# Mutating a nanobody against a DUF4440 domain-containing protein

The target was a DUF4440 domain-containing protein from Bacteria candidate phyla.

Target sequence: MPARTPEDCDRLFAEHVNAGDLEALLALYEPGCSLVPADGGVATGHAAIREVLGRLVAMRPAIRTEIVKTLRTGDDLAIVYNDWSMTAKHADGTPIERSGKALEIVRRRADGTWRFAIDDPFARG

Starting nanobody, numbered sequentially along the chain: QVQLVESGGGLVQAGGSLRLSCAASGSIDSIPIMGWYRQAPGKQRDFLAVIRYDGETNYADSVKGRFTISRDNAKNTAYLQMNSLKVEDTAVYYCAAWPPSDGAKTYWGQGTQVTVSS

A model of the two together, with the target as the first chain:
């Protein structure tokens, strides 16, 4: 199901990560999107983003999202504040717990669906 | 196609101020959202502020009260006024823009160095 609202991008992200569906996750990102990971640098474009998302999916995470604010700018752009939490496991079964306060900019595409233009999971903390 | 050119960086003593500019050019009428990030060596690129075409702003908590983003819509230019600078503000400062067109990416400038000395 494609994202039909700015907020759908985060809802569908959670659904696809829980299903382990890397291709569906990647489809939520514009081809030239920037993803700002915790470990420095900026992953730009689908090839780099796939590597980041692949590592995430491999941990079999369960992600919960809470959308705190959506600030629309015209019909085709929005800033979304997403407070998220995650449980996952290391390969040895040791639990991982992480959370963050994301800033995301999403853009409505010509086909009416919304995709991330930038995803910054720790922008607000 | 959008090109972003940052200027105004340099060396400043702690407690001082700098004003950065980001001029956008290319085949554009307006840019709904512009923003500023920074990146110190070996660290992730940190969000600082965004400003919408209508002037509404949002800031990272770490810079609220010290940094002010503004824009001149006639010039397609965003500004970052940085006051009470600290050594930890030393970084390359990047402008970002999200035009309304189906550009499929974030536009980044090449960055301008800010160095704060004690």
């Amino acid at each position: 199901m494609p994202a039909r609202t700015p907020e759908d991008c985060d809802r569908l992200f959670a659904e696809h990560v829980n299903a382990g569906d890397l291709e569906a996750l990647l489809a939520l990102y514009e081809p030239g999107c920037s993803l700002v990971p915790a470990d420095g640098g900026v992953a730009t474009g689908h090839a780099a983003i796939r590597e980041v998302l692949g590592r995430l999916v491999a941990m079999r995470p369960a992600i919960r999202t809470e959308i705190v604010k959506t600030l629309r700018t015209g019909d085709d752009l929005a800033i979304v504040y997403n407070d998220w939490s995650m449980t996952a496991k290391h390969a040895d079964g040791t639990p991982i717990e992480r959370s963050g306060k994301a800033l995301e900019i999403v853009r409505r595409r010509a086909d009416g669906t919304w995709r991330f233009a930038i995803d910054d999971p720790f922008a607000r903390g | 196609q959008v090109q972003l050119v940052e200027s105004g960086g340099g060396l400043v003593q702690a407690g001082g101020s700098l004003r950065l500019s980001c001029a956008a050019s290319g085949s554009i009428d307006s840019i709904p959202i512009m923003g500023w990030y920074r990146q110190a060596p070996g660290k992730q690129r940190d969000f600082l502020a965004v400003i919408r075409y209508d002037g509404e702003t949002n800031y990272a908590d770490s810079v609220k009260g010290r940094f002010t983003i503004s824009r001149d819509n006639a010039k397609n230019t965003a500004y970052l006024q940085m006051n009470s600078l600290k050594v930890e503000d030393t970084a390359v400062y990047y402008c970002a823009a999200w035009p309304p067109s189906d550009g499929a990416k974030t536009y980044w400038g090449q960055g301008t160095q800010v160095t704060v000395s004690s």

All structures and binding outcomes described here were computed predictions, and none was measured in an experiment.

## Step 1: p.Asp102Thr

The CDR3 mutation p.Asp102Thr was predicted to be helpful and gave the new running best. Asp102 had only grazed the target's Arg109 and Ala110, and threonine made no lasting contact at all. Over in CDR2, the binder's Arg52 gained packing against target Leu71. Removing a charge at the rim may have let the binder settle differently, but the local contacts offered no explanation.

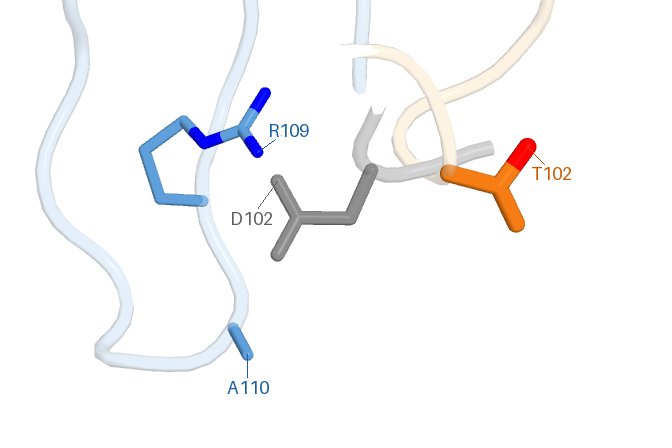
Close-up of p.Asp102Thr, with the old side chain in gray, the new one in orange and target residues Arg109 and Ala110 in blue. Dashes in these pictures mark polar contacts in a single prediction; the text counts only contacts that most of the models share.

## Step 2: p.Arg52Val and p.Ser101Gly

With p.Arg52Val in CDR2 and p.Ser101Gly in CDR3, predicted binding was essentially unchanged, and neither was kept. Arg52 had lain against target Leu71 and Ile79 while hydrogen-bonding to Thr73 and the Arg72 backbone. Valine retained only the Leu71 contact, though the binder's Val50 now reached Ile79.

Ser101 had brushed target Asp76, Arg107 and Arg108, whereas glycine formed a backbone hydrogen bond to Asp76. The rest of CDR3 traded partners: Thr102 engaged target Arg108 and Arg109, while binder residues 103 to 105 lost backbone bonds to Arg107, Gly32 and Glu30. Gains and losses may have cancelled, but the two mutations could not be judged separately.

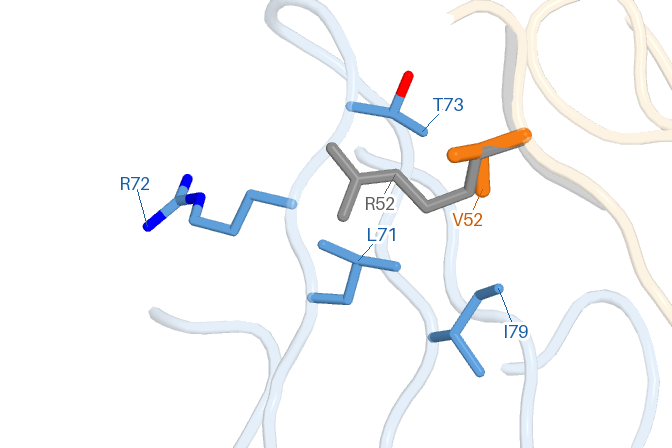
Close-up of p.Arg52Val with target residues Leu71, Arg72, Thr73 and Ile79.

## Step 3: p.Pro99Gln

Predicted affinity decreased with p.Pro99Gln in CDR3, which was discarded. Glutamine preserved proline's backbone hydrogen bond to target Arg107, and the binder's Tyr37 gained packing against target Asp120. Further along the loop, however, Gly103 and Lys105 lost backbone bonds to target Arg107 and Glu30, respectively. Proline restricts backbone rotation, so its role was probably to hold CDR3 in shape.

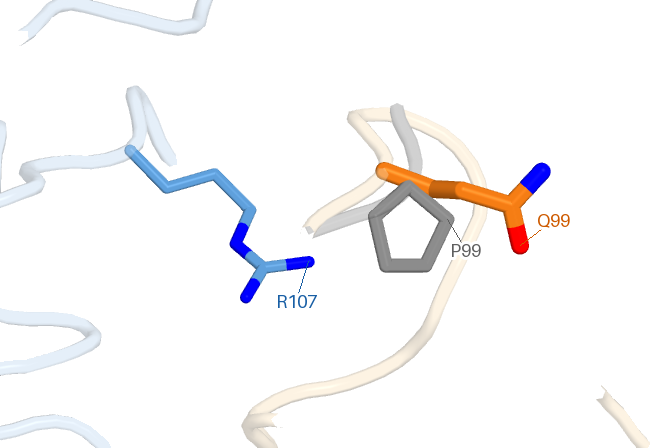
Close-up of p.Pro99Gln with target residue Arg107.

## Step 4: p.Gly103Ser and p.Lys105Arg

The CDR3 pair p.Gly103Ser and p.Lys105Arg was predicted to boost binding, and both entered the running best. The contacts did not show why. Serine kept glycine's backbone hydrogen bond to target Arg107 but gave up the one to Arg109. Arginine did what lysine had done, resting against target Gly32 and bonding through its backbone to Glu30 and Arg107. Replacing glycine may have steadied the loop, but the credit belonged to the pair.

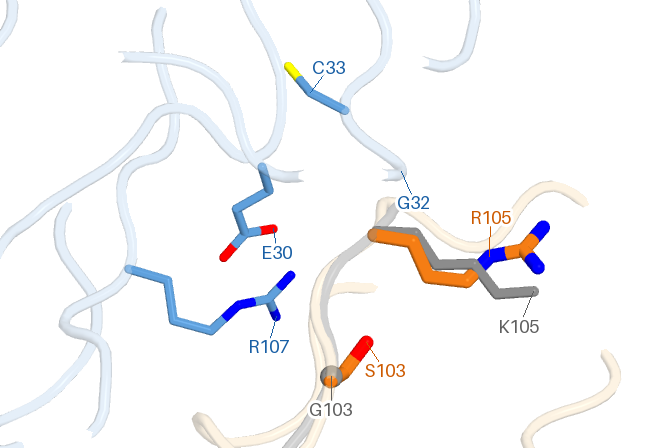
Close-up of p.Gly103Ser and p.Lys105Arg with target residues Glu30, Gly32, Cys33 and Arg107.

## Step 5: p.Trp98Val

In CDR3, p.Trp98Val was predicted to be very harmful and was rejected. Tryptophan had rested on Ile105 and Ile118, hydrophobic residues on the target's strands, and valine still touched both. The losses appeared elsewhere: the binder's Tyr37 came away from target Ile118, and Ser101 from target Asp76 and Arg107. The broad indole ring probably filled space and supported its neighbours in a way that a small side chain could not.

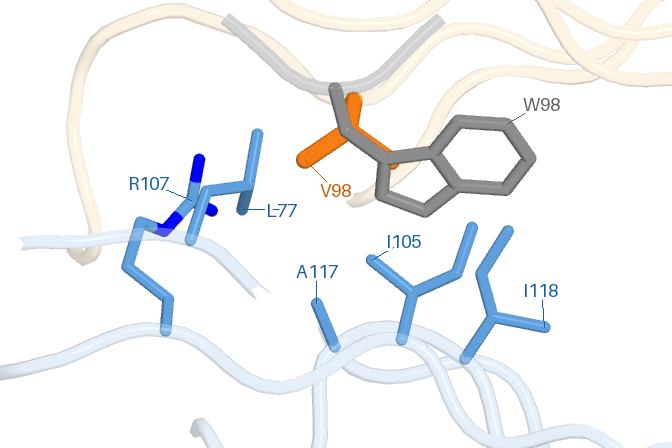
Close-up of p.Trp98Val with target residues Leu77, Ile105, Arg107, Ala117 and Ile118.

## Step 6: p.Ile33Val

The CDR1 mutation p.Ile33Val came out far behind the running best in the prediction. Isoleucine had nestled among target Thr73, Leu77, Ile79 and Ile105. Valine, shorter by one carbon, kept Leu77 and Ile79 but no longer reached Thr73 or Ile105. Such a large penalty for a conservative change suggested a closely fitted hydrophobic site, and Ile33 stayed.

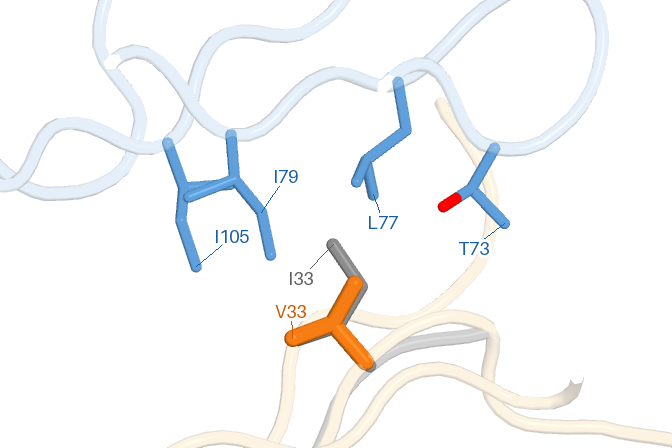
Close-up of p.Ile33Val with target residues Thr73, Leu77, Ile79 and Ile105.

## Step 7: p.Ile33Thr and p.Ser103Arg

Combining p.Ile33Thr in CDR1 with p.Ser103Arg in CDR3 greatly reduced predicted binding, and both were dropped. The variant could not be placed reliably on the target, so there were no new contacts to read. Threonine would put a shorter, polar side chain into the greasy site that Ile33 had filled. Arginine would add bulk and positive charge where Ser103 had bonded to target Arg107. Step 6 made the threonine a reasonable suspect, but either mutation could have contributed.

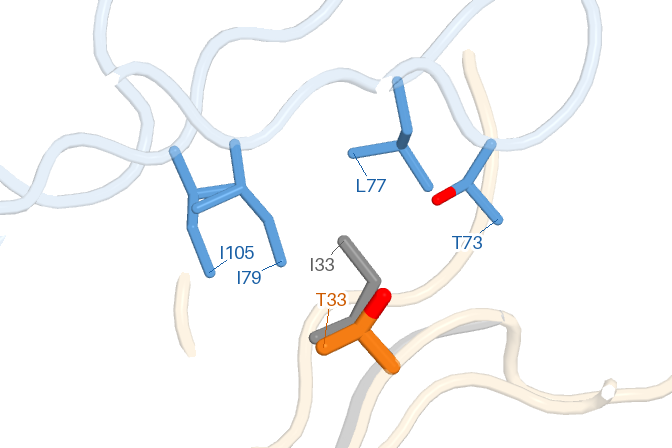
Close-up of p.Ile33Thr, with the variant laid onto the earlier design's pose beside target residues Thr73, Leu77, Ile79 and Ile105.

## Step 8: p.Ser103Ile

Predicted affinity decreased sharply with p.Ser103Ile, so serine remained. Isoleucine kept the backbone hydrogen bond to target Arg107, while the binder's Arg105 lost its backbone bond to target Glu30. That seemed too little to account for the size of the drop. A larger hydrophobic side chain, with no new packing to show for its bulk, may have been a poor fit for this polar stretch of CDR3.

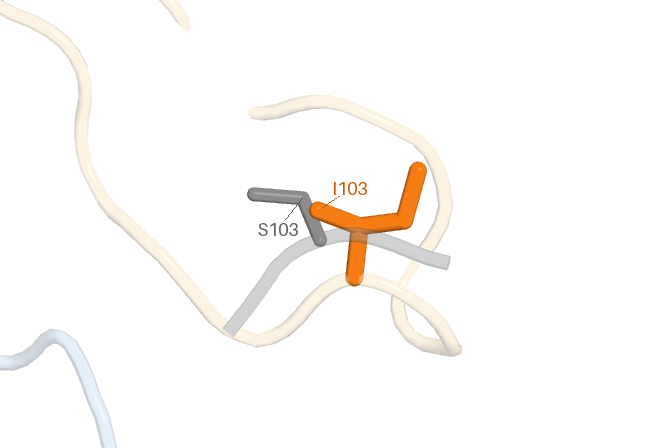
Close-up of p.Ser103Ile, with the old binder laid onto the new pose and no target residue near enough to draw.

## Step 9: p.Trp98Tyr and p.Arg105Pro

Together, the CDR3 mutations p.Trp98Tyr and p.Arg105Pro were predicted to diminish binding severely and were not retained. Again, no trustworthy binding arrangement emerged. Tyrosine would offer a smaller, more polar ring to target Ile105 and Ile118. Proline lacks an amide hydrogen and constrains the chain, so it could have disturbed the backbone bonds that Arg105 had made to target Glu30 and Arg107. The blame could not be divided between them.

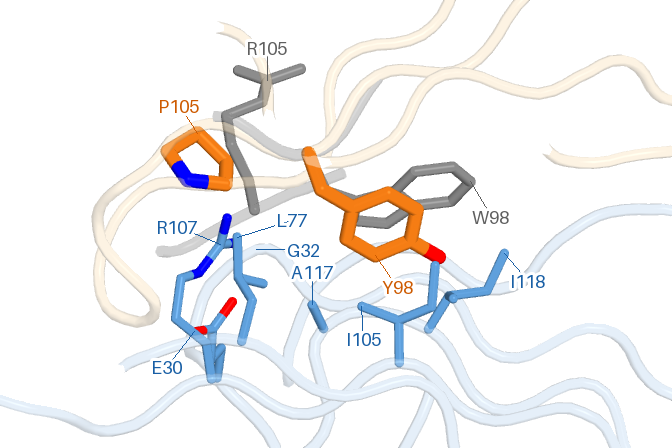
Close-up of p.Trp98Tyr and p.Arg105Pro, with the variant laid onto the earlier design's pose beside target residues Glu30, Gly32, Leu77, Ile105, Arg107, Ala117 and Ile118.

## Step 10: p.Arg52Phe

In CDR2, p.Arg52Phe was predicted to be harmful and was set aside. Phenylalanine kept arginine's packing against target Leu71 and Ile79 and added Thr73, but could not hydrogen-bond to the Arg72 backbone. Arginine's flexible hydrocarbon stem and polar tip seemed better suited to this site than a rigid ring. Still, valine had given up the same bond in step 2 at no net cost, albeit alongside another mutation, so the ring's shape may have mattered too.

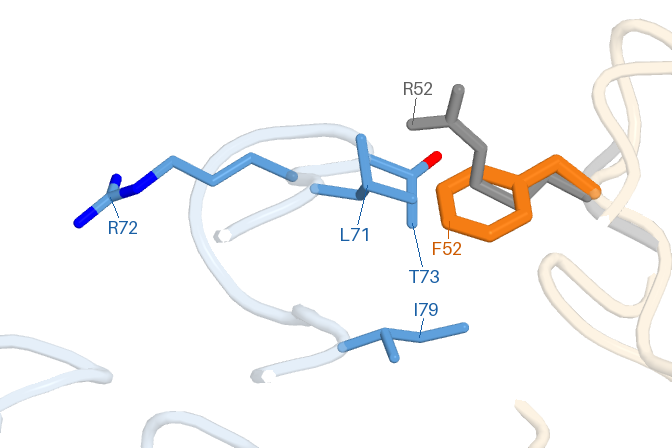
Close-up of p.Arg52Phe with target residues Leu71, Arg72, Thr73 and Ile79.

## Step 11: p.Thr102Asp

The reversion p.Thr102Asp was predicted to be harmless but no better, and the running best kept threonine. Where Thr102 had lacked a stable partner, aspartate skimmed target Arg109. The binder's Ser103 also gained a hydrogen bond to target Arg107, and Ala104 met target Pro31. The advantage seen for threonine in step 1 was therefore no longer evident, perhaps because residues 103 and 105 had since changed.

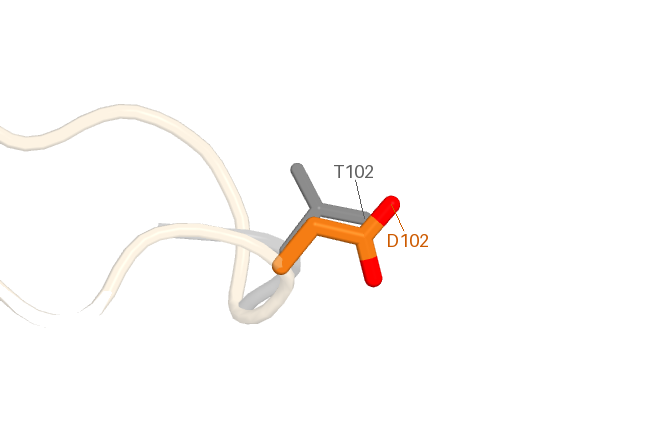
Close-up of p.Thr102Asp, with no target residue near enough to draw.

## Step 12: p.Ser103Thr

Predicted binding was about the same with p.Ser103Thr, which was not adopted. Threonine lost serine's backbone hydrogen bond to target Arg107 and held no persistent contact, so that bond appeared dispensable. Because threonine and isoleucine both branch at the beta carbon, branching alone could not explain step 8. Size or hydrophobicity was the likelier problem there.

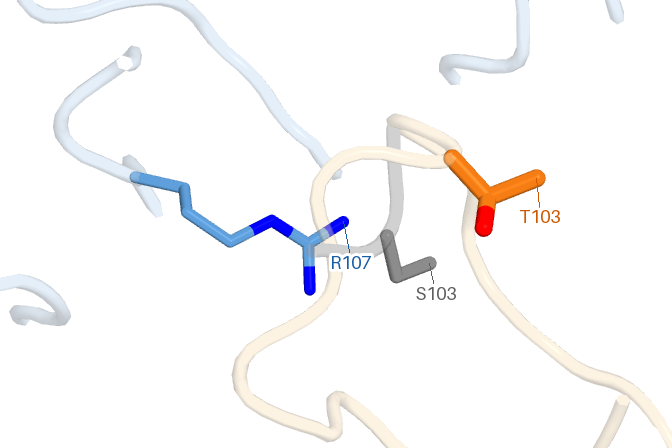
Close-up of p.Ser103Thr with target residue Arg107.

## Step 13: p.Asn58Val

The CDR2 mutation p.Asn58Val came out ahead in the prediction and joined the running best. Asparagine had both leaned on and hydrogen-bonded to target Tyr81. Valine gave up the bond, stayed against Tyr81 and also reached target Leu103, which the binder's framework residue Phe47 already contacted. Extending this hydrophobic cluster was apparently worth more than a hydrogen bond that water could also supply.

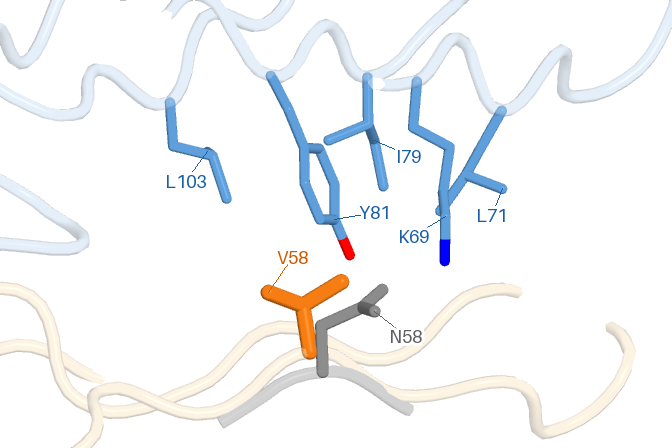
Close-up of p.Asn58Val with target residues Lys69, Leu71, Ile79, Tyr81 and Leu103.

## Step 14: p.Arg105Ser

In CDR3, p.Arg105Ser left predicted binding effectively unchanged, and arginine stayed. Serine held the backbone hydrogen bond to target Arg107 but lost the bond to Glu30 and the packing against Gly32. A long, positive side chain thus seemed unnecessary here. The result also suggested that losing the Glu30 bond had not, by itself, caused the declines in steps 3 and 8.

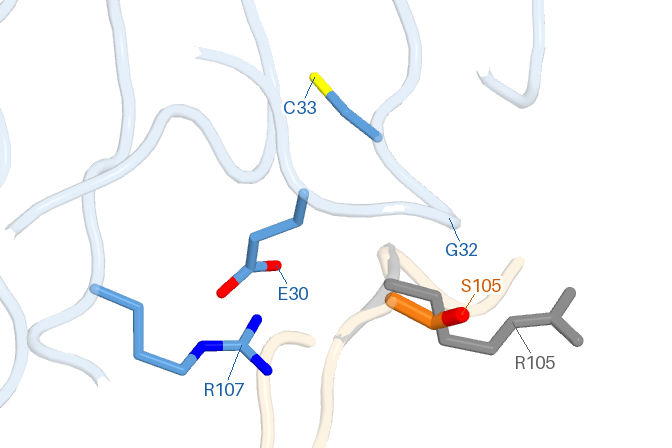
Close-up of p.Arg105Ser with target residues Glu30, Gly32, Cys33 and Arg107.

## Step 15: p.Trp98Leu

Predicted binding was much reduced by p.Trp98Leu, and tryptophan was retained. Leucine contacted target Arg107 and Ala117 instead of Ile105 and Ile118. The binder's Thr106 and Trp108 picked up packing against target Ile118 and Val42, respectively, but Ile33 lost target Thr73, and Ser101 lost Asp76 and Arg107. As with valine, hydrophobicity without tryptophan's size and shape seemed unable to keep the surrounding interface seated.

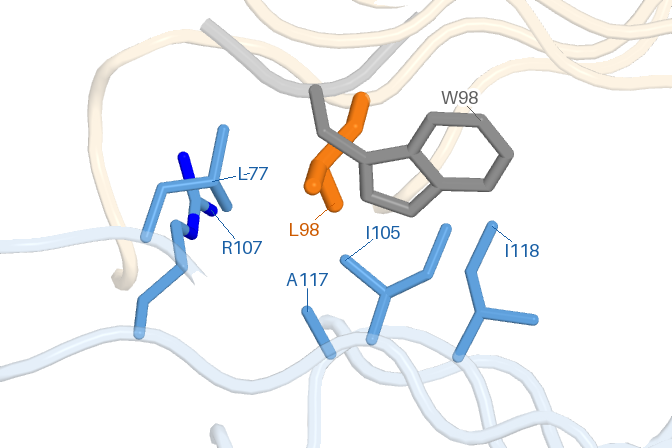
Close-up of p.Trp98Leu with target residues Leu77, Ile105, Arg107, Ala117 and Ile118.

## The final design

The best design overall came from step 13 and carried p.Asn58Val, p.Asp102Thr, p.Gly103Ser and p.Lys105Arg. It came out far ahead of the starting nanobody in the prediction, with a confidently modelled interface.

Final sequence: QVQLVESGGGLVQAGGSLRLSCAASGSIDSIPIMGWYRQAPGKQRDFLAVIRYDGETVYADSVKGRFTISRDNAKNTAYLQMNSLKVEDTAVYYCAAWPPSTSARTYWGQGTQVTVSS

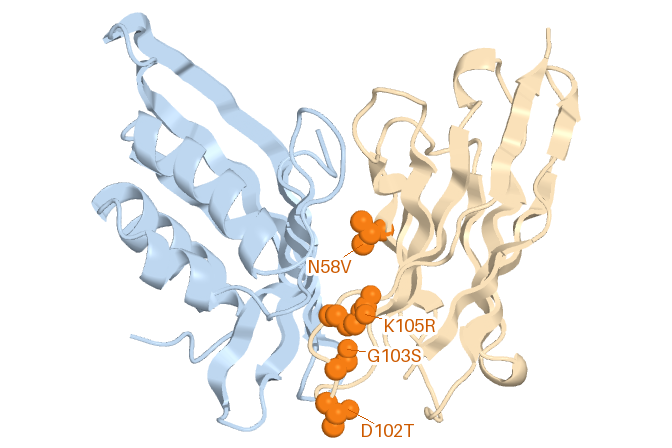
The whole final complex, with the target in pale blue, the binder in pale orange and side chains that differ from the start as orange spheres.

## What this target wants from a binder

Above all, the predictions favored well-fitted hydrophobic side chains against the target's strands: Ile33 among target Thr73, Leu77, Ile79 and Ile105, and Trp98 over Ile105 and Ile118. They preferred valine to asparagine at binder position 58, beside target Tyr81 and Leu103, and arginine to phenylalanine at position 52, where a polar tip could reach the Arg72 backbone.

The binder's framework also contributed, although it was never mutated. Tyr37 and Trp108 both met target Ile118 and hydrogen-bonded to Asp120 and Ser34, respectively, while Phe47 covered Leu103 and Ala123.

In CDR3, which bonded to target Arg107 and the Glu30–Gly32 loop largely through its backbone, the predictions favored proline at position 99 and a small polar residue at 103. Positions 102 and 105 were more forgiving, accepting threonine or aspartate and arginine or serine, respectively. The changes to avoid, by these predictions, were shortening Ile33, shrinking Trp98, freeing the backbone at Pro99 and placing a bulky hydrophobic side chain at binder position 103.